Mutating an antibody Fv against MscS

The target was the mechanosensitive ion channel protein MscS from Metallosphaera, possibly a single domain of it: MFEVLLGVQTDPQRIRDIFKDMVNVLEGICSPVRIGASFLCSPSPSSLITVYLAEQEMRPMYLAFRIKSKDSQDIVNFSEKINLKLKDYGVHPTLINSDSTSL

The starting binder was an antibody Fv, numbered here sequentially along each chain: VH: QVQLQQSGPRLVRPSQTLSLTCAISGDSVSSEIAIWSWIRQSPSRGLEWLGRTLYDSRWINEYAVSVKSRITVNPDTSRNQFTLQLNSVTPEDTALYYCARDDLQTSGGGLAYWGQGTLVTVSS VL: QSALTQPASVSGSPGQSITISCTGTSSDIGDYDGVTWYQQHPDKAPKVLLYYVSKRESGVSSRFSGSKSGNTASLTISGLQAEDQADYHCSSSSEEDGVVFGGGTKLTVL

Structure prediction before any mutation:
Amino acid sequence: MFEVLLGVQTDPQRIRDIFKDMVNVLEGICSPVRIGASFLCSPSPSSLITVYLAEQEMRPMYLAFRIKSKDSQDIVNFSEKINLKLKDYGVHPTLINSDSTSL
Amino acid sequence: QVQLQQSGPRLVRPSQTLSLTCAISGDSVSSEIAIWSWIRQSPSRGLEWLGRTLYDSRWINEYAVSVKSRITVNPDTSRNQFTLQLNSVTPEDTALYYCARDDLQTSGGGLAYWGQGTLVTVSS
Amino acid sequence: QSALTQPASVSGSPGQSITISCTGTSSDIGDYDGVTWYQQHPDKAPKVLLYYVSKRESGVSSRFSGSKSGNTASLTISGLQAEDQADYHCSSSSEEDGVVFGGGTKLTVL
Repeated sequence: MFEVLLGVQTDPQRIRDIFKDMVNVLEGICSPVRIGASFLCSPSPSSLITVYLAEQEMRPMYLAFRIKSKDSQDIVNFSEKINLKLKDYGVHPTLINSDSTSL
Repeated sequence: QVQLQQSGPRLVRPSQTLSLTCAISGDSVSSEIAIWSWIRQSPSRGLEWLGRTLYDSRWINEYAVSVKSRITVNPDTSRNQFTLQLNSVTPEDTALYYCARDDLQTSGGGLAYWGQGTLVTVSS
Repeated sequence: QSALTQPASVSGSPGQSITISCTGTSSDIGDYDGVTWYQQHPDKAPKVLLYYVSKRESGVSSRFSGSKSGNTASLTISGLQAEDQADYHCSSSSEEDGVVFGGGTKLTVL
């Protein structure tokens, strides 16, 4: 199972606004389902995308996209698609070291 | 083909705990694309989602606000099943209870597989 | 009171088309495409007809179609047949309440 964590850091209100618009952010990629404080969807048979707001006392708030797949090419493909969609929102995701707990 | 088989008591006294089991065949309860839910149906309230569990590196649960203080949904990987516990029941918990499976890949949050249903009466 | 509003009943004659509405809010219907339609015959569990507003479940007739406009999702059944007589439920997701259902619609085929 391959995994990458992408993060978007900008003004906290901007991050919350993008998070609320996740159906549109993921348009053409997958159909997100609301589960608790997260959005989840499977864009392919071997892949899962999880989207959540990451808040910690010692780190700036960021919008997190966790991409898991049995196929490493899926990690590349879906990361690129997400990056392109976020460009329409004037933001750019960066790789995040996944040593912090999610959800 | 996925199949869900329910078991549990049909009569429960007020203030007791309602416990139901959903046994899974044709899939794993720890499938990373599956969501396992409990739903109930009554003439007065129609279909009512109660809660769900899923596996994404760890077990994640979500419960309906109306029962959140009284409900637990537990997966059991060794028996390939998941259970509902609803504490402190009242006659308003009388309903036909279903377990169901959603698929994050194909159903977009739709419950494609349902158990056979268990009519539970809460009465003195 | 159901979170999503459906008509209590609708009726139609064989061969006609009917539409069942499901109205919610911007957060559960308007801005979210996770709308699912279920058919339920007496003494049976609900069966998925459509998911994500308009996508048909495998094995579901093309007579069933779905759409959404504003805060209202719609199920259309064309070419009504006697076996279409059943209860129909819509569902979506609410940010605060998780999965939410409509009150259900009884379809009578005349």

The site centred on the target's strands and loops from Ser31 to Thr50, which offered hydrophobic side chains such as Val33, Ile35 and Leu40 alongside the charged Arg34. The target also presented Lys20 and Val23 on a helix, and a basic pair in Arg66 and Lys68. All structures and outcomes here were computed, and none was measured in an experiment.

Each mutant was made from the best design so far, the incumbent. Changing light-chain tyrosine 32 to alanine, in CDR-L1, was predicted to be neutral. The ring had rested against the target's Val23, and alanine made no lasting contact. Light-chain Ser93 lost its hydrogen bond to target Arg34, but light-chain Glu95 gained a salt bridge there, perhaps compensating.

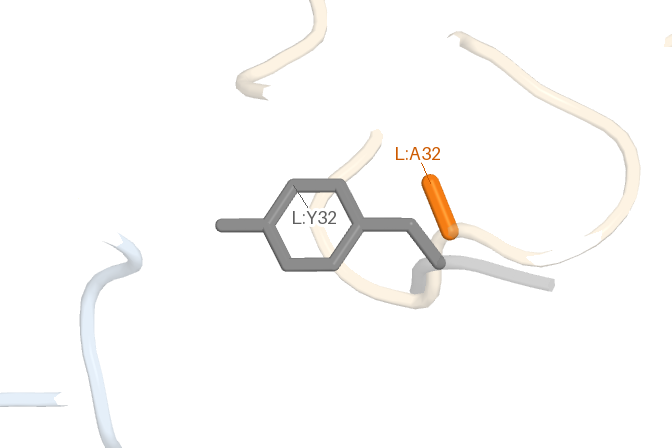
Light-chain tyrosine 32 (gray) to alanine (orange), with the old binder overlaid on the new pose and no target residue (otherwise blue) near enough to draw. Dashes in these pictures mark polar contacts in a single prediction; the text follows the consensus of the predictions, so the two can differ.

Heavy-chain glycine 108 to aspartate, in CDR-H3, scored level with the incumbent. Glycine had grazed the target's Val33, and aspartate only brushed Pro32 and Val33, neither of which offers a carboxylate a charged partner.

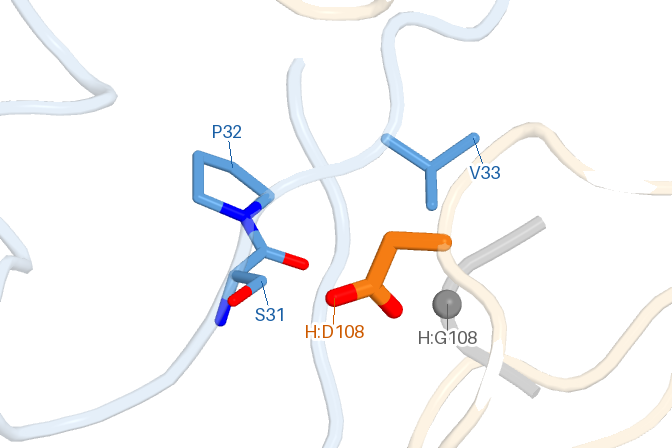
Heavy-chain glycine 108 to aspartate, with target Ser31, Pro32 and Val33.

Mutating heavy-chain leucine 104 to glutamine, in the same loop, was predicted to weaken binding. Leucine had packed against the target's Val33 and Leu40 and shared a backbone hydrogen bond with Ser42. Glutamine kept only glancing contacts. Its polar amide probably suited this greasy patch poorly, leaving the backbone less well seated too.

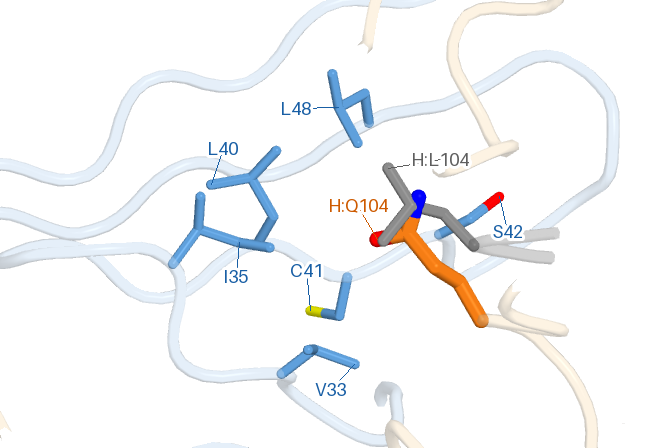
Heavy-chain leucine 104 to glutamine, with target residues including Val33, Leu40 and Ser42.

In CDR-H2, heavy-chain arginine 58 to glutamate made no appreciable difference to the prediction. Neither side chain held a steady contact with the target, although heavy-chain Glu32 lost its salt bridge to target Lys68.

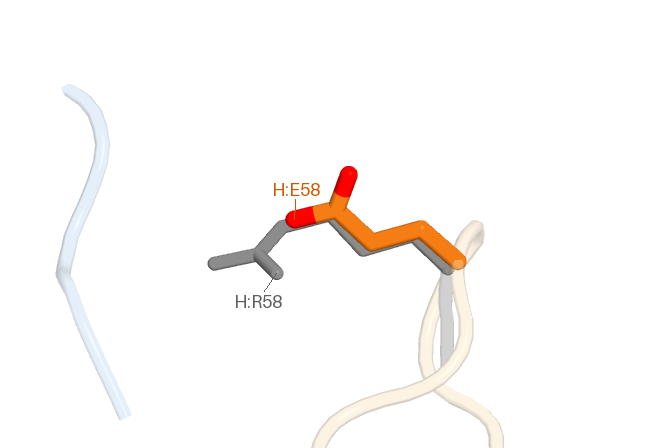
Heavy-chain arginine 58 to glutamate, overlaid, with no target residue in drawing range.

Heavy-chain glycine 109 to serine, in CDR-H3, was predicted to be neutral. Both residues merely skimmed the target's Val33, and the added hydroxyl found no partner there.

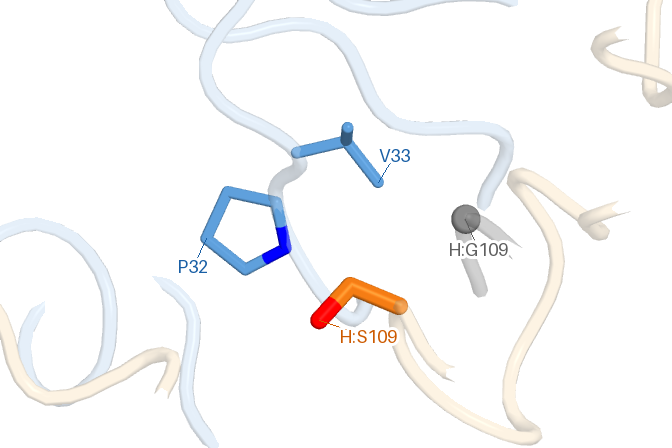
Heavy-chain glycine 109 to serine, with target Pro32 and Val33.

Nearby, heavy-chain serine 107 to proline scored about the same as the incumbent. Neither residue engaged the target. Elsewhere, light-chain Glu95 picked up contact with target Ala37, while heavy-chain Asp56 lost its salt bridge to target Arg66.

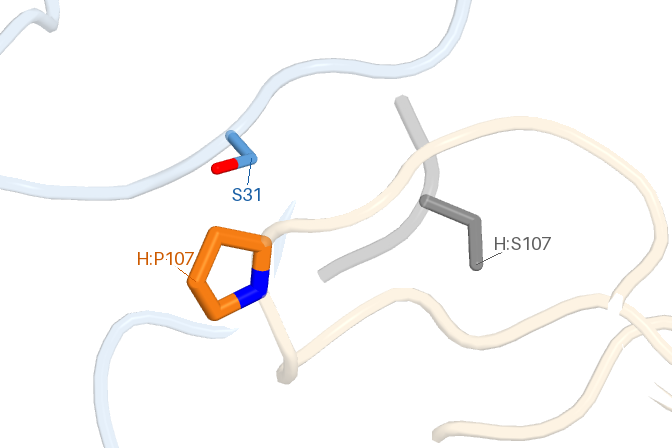
Heavy-chain serine 107 to proline, overlaid, with target Ser31.

Light-chain tyrosine 32 to methionine was predicted to be deleterious. The contact with target Val23 disappeared, as did the hydrogen bond from light-chain Ser93 to target Arg34. Alanine had lost both without penalty, so these losses alone do not explain the result. One possibly relevant difference was that this mutant gained no salt bridge to Arg34.

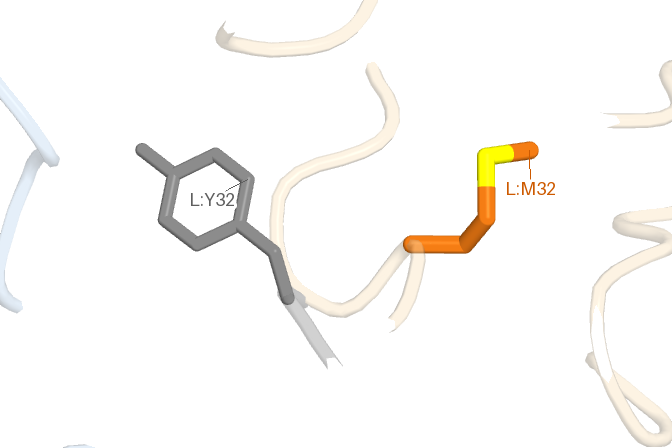
Light-chain tyrosine 32 to methionine, overlaid, with no target residue in drawing range.

Heavy-chain aspartate 102 to methionine, in CDR-H3, was predicted to stabilize the complex, and this mutant replaced the starting design as incumbent. Aspartate had made no steady contact, whereas methionine just reached the target's Val33. Trading a charge for a nonpolar chain beside a hydrophobic patch may have made the loop easier to bury. The cause is uncertain, because other contacts shifted: light-chain Asp31 gained a salt bridge to target Lys20, while heavy-chain Arg52 and Leu54 let go of target Arg34 and Ile35, respectively.

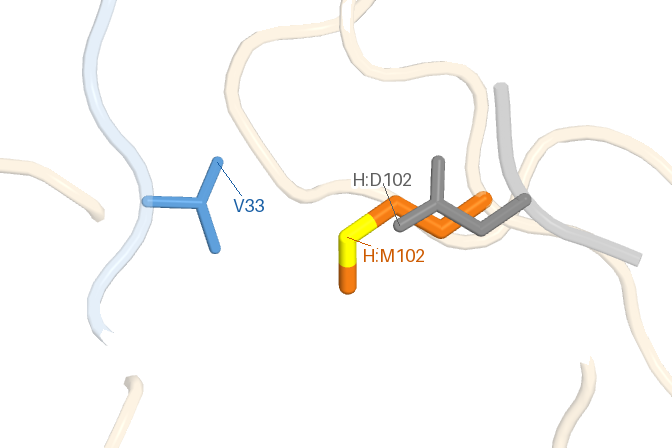
Heavy-chain aspartate 102 to methionine, with target Val33.

Heavy-chain glutamine 105 to phenylalanine scored above the incumbent and was carried forward alongside Met102. Glutamine had lain against Ser42, Ser44 and Pro45 in a target loop, and phenylalanine covered these and Pro43 as well. Aromatic rings pack well against prolines, which plausibly explains the gain. Light-chain Tyr32 also came to rest on target Val33.

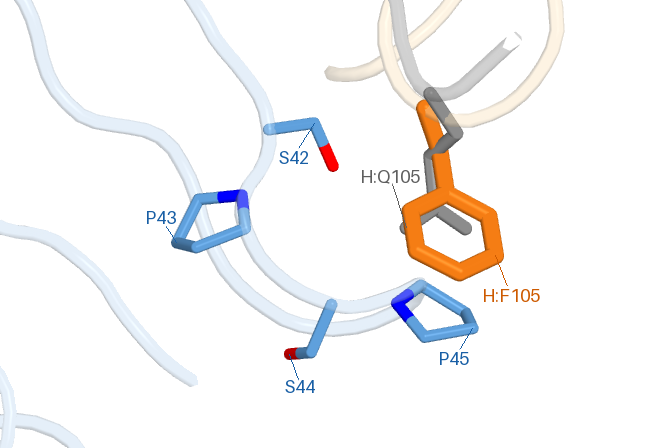
Heavy-chain glutamine 105 to phenylalanine, with target Ser42, Pro43, Ser44 and Pro45.

In CDR-L1, light-chain glycine 34 to glutamate was predicted to be neutral. Where glycine had no regular partner, glutamate formed a salt bridge with the target's Arg34, hydrogen-bonded to its backbone and packed against Phe39. Losses elsewhere may have cancelled this, including the bonds from heavy-chain Glu32 and Asp56 to target Lys68 and Thr50, respectively.

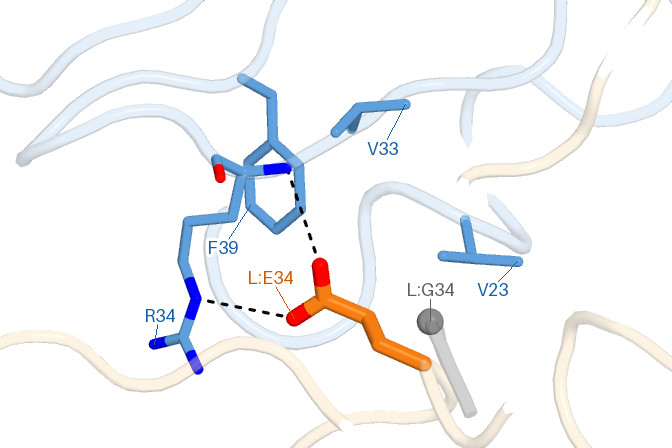
Light-chain glycine 34 to glutamate, overlaid, with target Val23, Val33, Arg34 and Phe39.

Heavy-chain serine 57 to aspartate, in CDR-H2, scored on a par with the incumbent. A hydrogen bond to the target's Lys68 gave way to salt bridges with both Arg66 and Lys68. However, the new charge sat close to target Glu3, and heavy-chain Asp56 lost its hydrogen bond to target Thr50, probably offsetting the attraction.

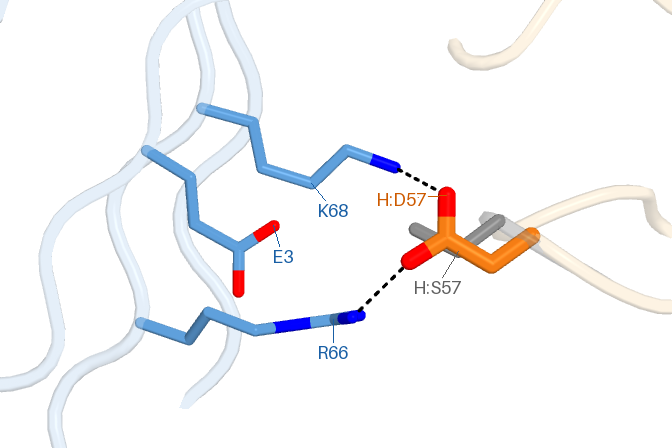
Heavy-chain serine 57 to aspartate, with target Glu3, Arg66 and Lys68.

Heavy-chain arginine 58 to glutamate, repeated on the current incumbent, was again predicted to be neutral. Only a faint contact with the target's Leu103 was lost.

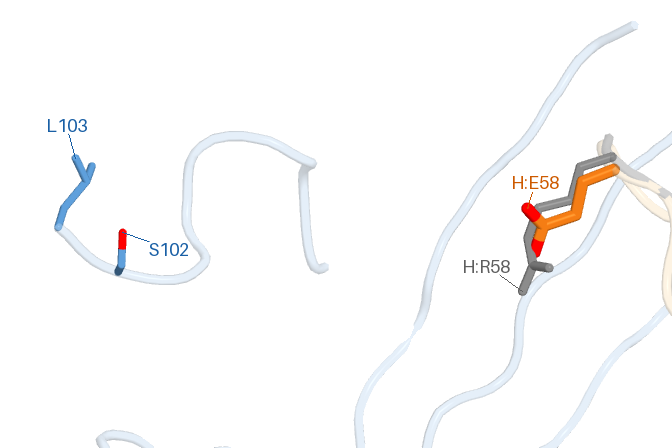
Heavy-chain arginine 58 to glutamate, with target Ser102 and Leu103.

Changing heavy-chain isoleucine 33 to methionine, in CDR-H1, left predicted binding essentially unchanged. Isoleucine had packed against the target's Ser42, while methionine only skimmed that region, and heavy-chain Asp56 lost contact with target Leu48 and Thr50. The contacts do not explain why this cost so little.

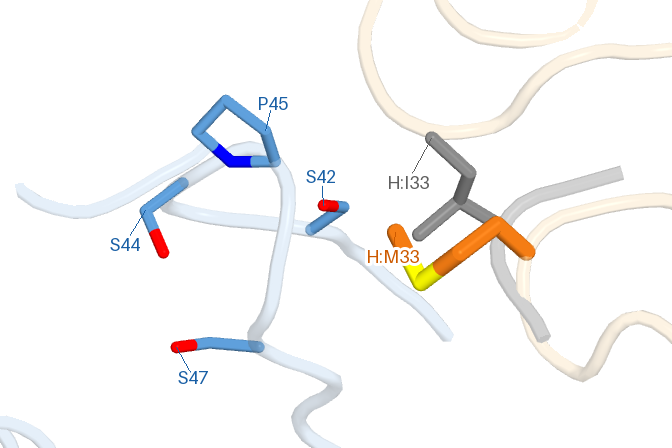
Heavy-chain isoleucine 33 to methionine, with target Ser42, Ser44, Pro45 and Ser47.

Heavy-chain glycine 108 to isoleucine scored level with the incumbent. Glycine's slight touch on the target's Val33 was replaced by packing against Ser31, a small polar residue that may offer little reward for hydrophobic bulk.

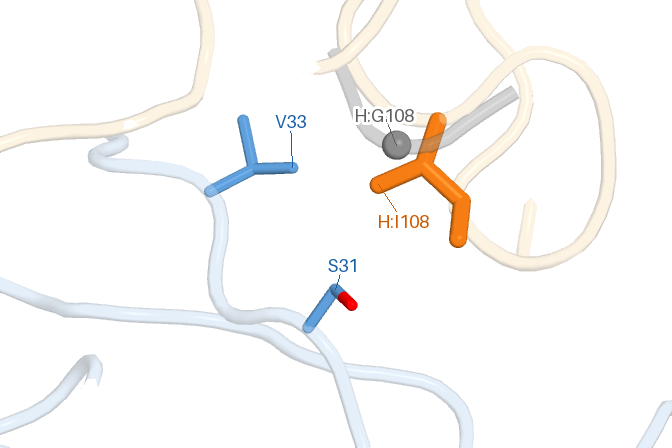
Heavy-chain glycine 108 to isoleucine, with target Ser31 and Val33.

Heavy-chain glycine 108 to proline was predicted to strengthen binding, and the mutant became the incumbent. Proline also leaned on the target's Ser31, but isoleucine had done so without benefit. A likelier explanation is that proline's constrained backbone held CDR-H3 in a favorable shape. Heavy-chain Arg52 also recovered its hydrogen bond to the backbone of target Arg34.

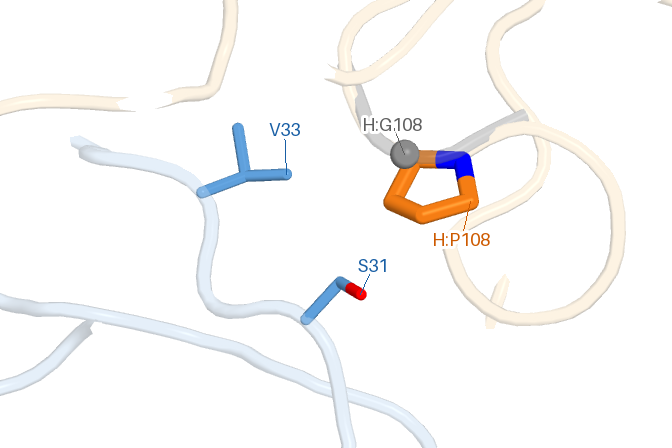
Heavy-chain glycine 108 to proline, with target Ser31 and Val33.

In CDR-L1, light-chain aspartate 33 to alanine was predicted to be neutral. Alanine preserved the packing against the target's Val23, suggesting that this contact did not need the carboxylate.

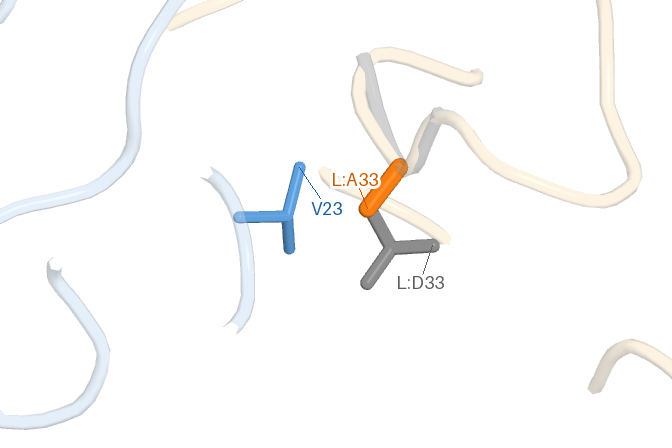
Light-chain aspartate 33 to alanine, with target Val23.

Light-chain aspartate 33 to glycine also scored about the same as the incumbent. Without a side chain, the position scarcely reached target Val23, so even that packing seemed dispensable.

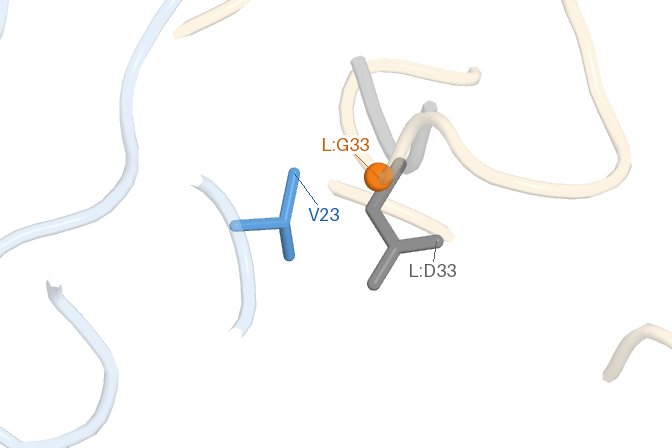
Light-chain aspartate 33 to glycine, with target Val23.

Light-chain tyrosine 52 to phenylalanine, in CDR-L2, was predicted neither to stabilize nor to destabilize the complex. Removing the hydroxyl cost a hydrogen bond to the backbone of the target's Pro32, but the ring stayed against Ser31 and Pro32 and added Val23. Heavy-chain Arg52 again lost its bond to target Arg34.

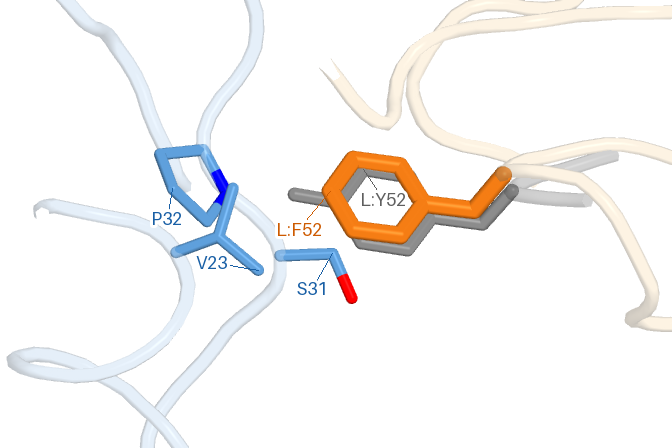
Light-chain tyrosine 52 to phenylalanine, with target Val23, Ser31 and Pro32.

The best design overall carried three heavy-chain mutations, all in CDR-H3: aspartate 102 to methionine, glutamine 105 to phenylalanine and glycine 108 to proline. It scored far above the starting design, and its interface was predicted with confidence.

Its sequence was: VH: QVQLQQSGPRLVRPSQTLSLTCAISGDSVSSEIAIWSWIRQSPSRGLEWLGRTLYDSRWINEYAVSVKSRITVNPDTSRNQFTLQLNSVTPEDTALYYCARMDLFTSPGGLAYWGQGTLVTVSS VL: QSALTQPASVSGSPGQSITISCTGTSSDIGDYDGVTWYQQHPDKAPKVLLYYVSKRESGVSSRFSGSKSGNTASLTISGLQAEDQADYHCSSSSEEDGVVFGGGTKLTVL

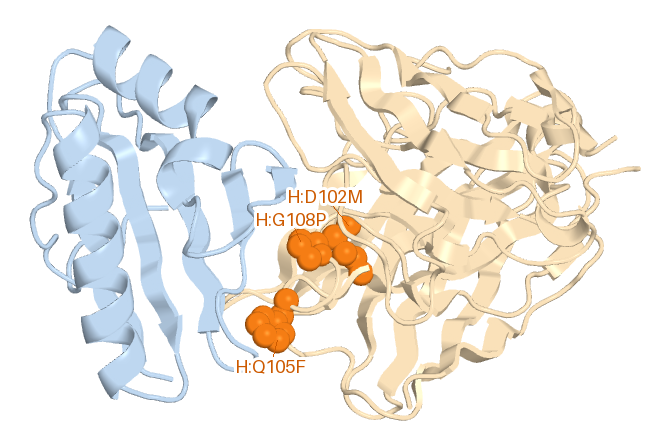
The final complex, with the target pale blue, the binder pale orange and the mutated side chains as orange spheres.

Against this target, the predictions favored a CDR-H3 with a nonpolar face. Heavy-chain Met102 and Leu104 together covered the target's Val33 and Leu40, an aromatic ring at heavy-chain 105 lay along the target loop from Ser42 to Pro45, and proline at heavy-chain 108 helped where aspartate and isoleucine had not.

Around that core, the modelled interface kept acidic or hydrogen-bonding side chains at heavy-chain 32, 56 and 57 facing target Lys68, with heavy-chain Ile35, Arg52 and Leu54 against the target's own Ile35. Light-chain Tyr32 ended up against target Val33, Arg34 and Phe39, and either aromatic residue tried at light-chain 52 covered target Ser31 and Pro32.

The predictions argued against glutamine at heavy-chain 104 and methionine at light-chain 32. Acidic residues that added salt bridges brought no net gain, so the computed preference was for nonpolar packing and, probably, a more rigid CDR-H3 over extra charge.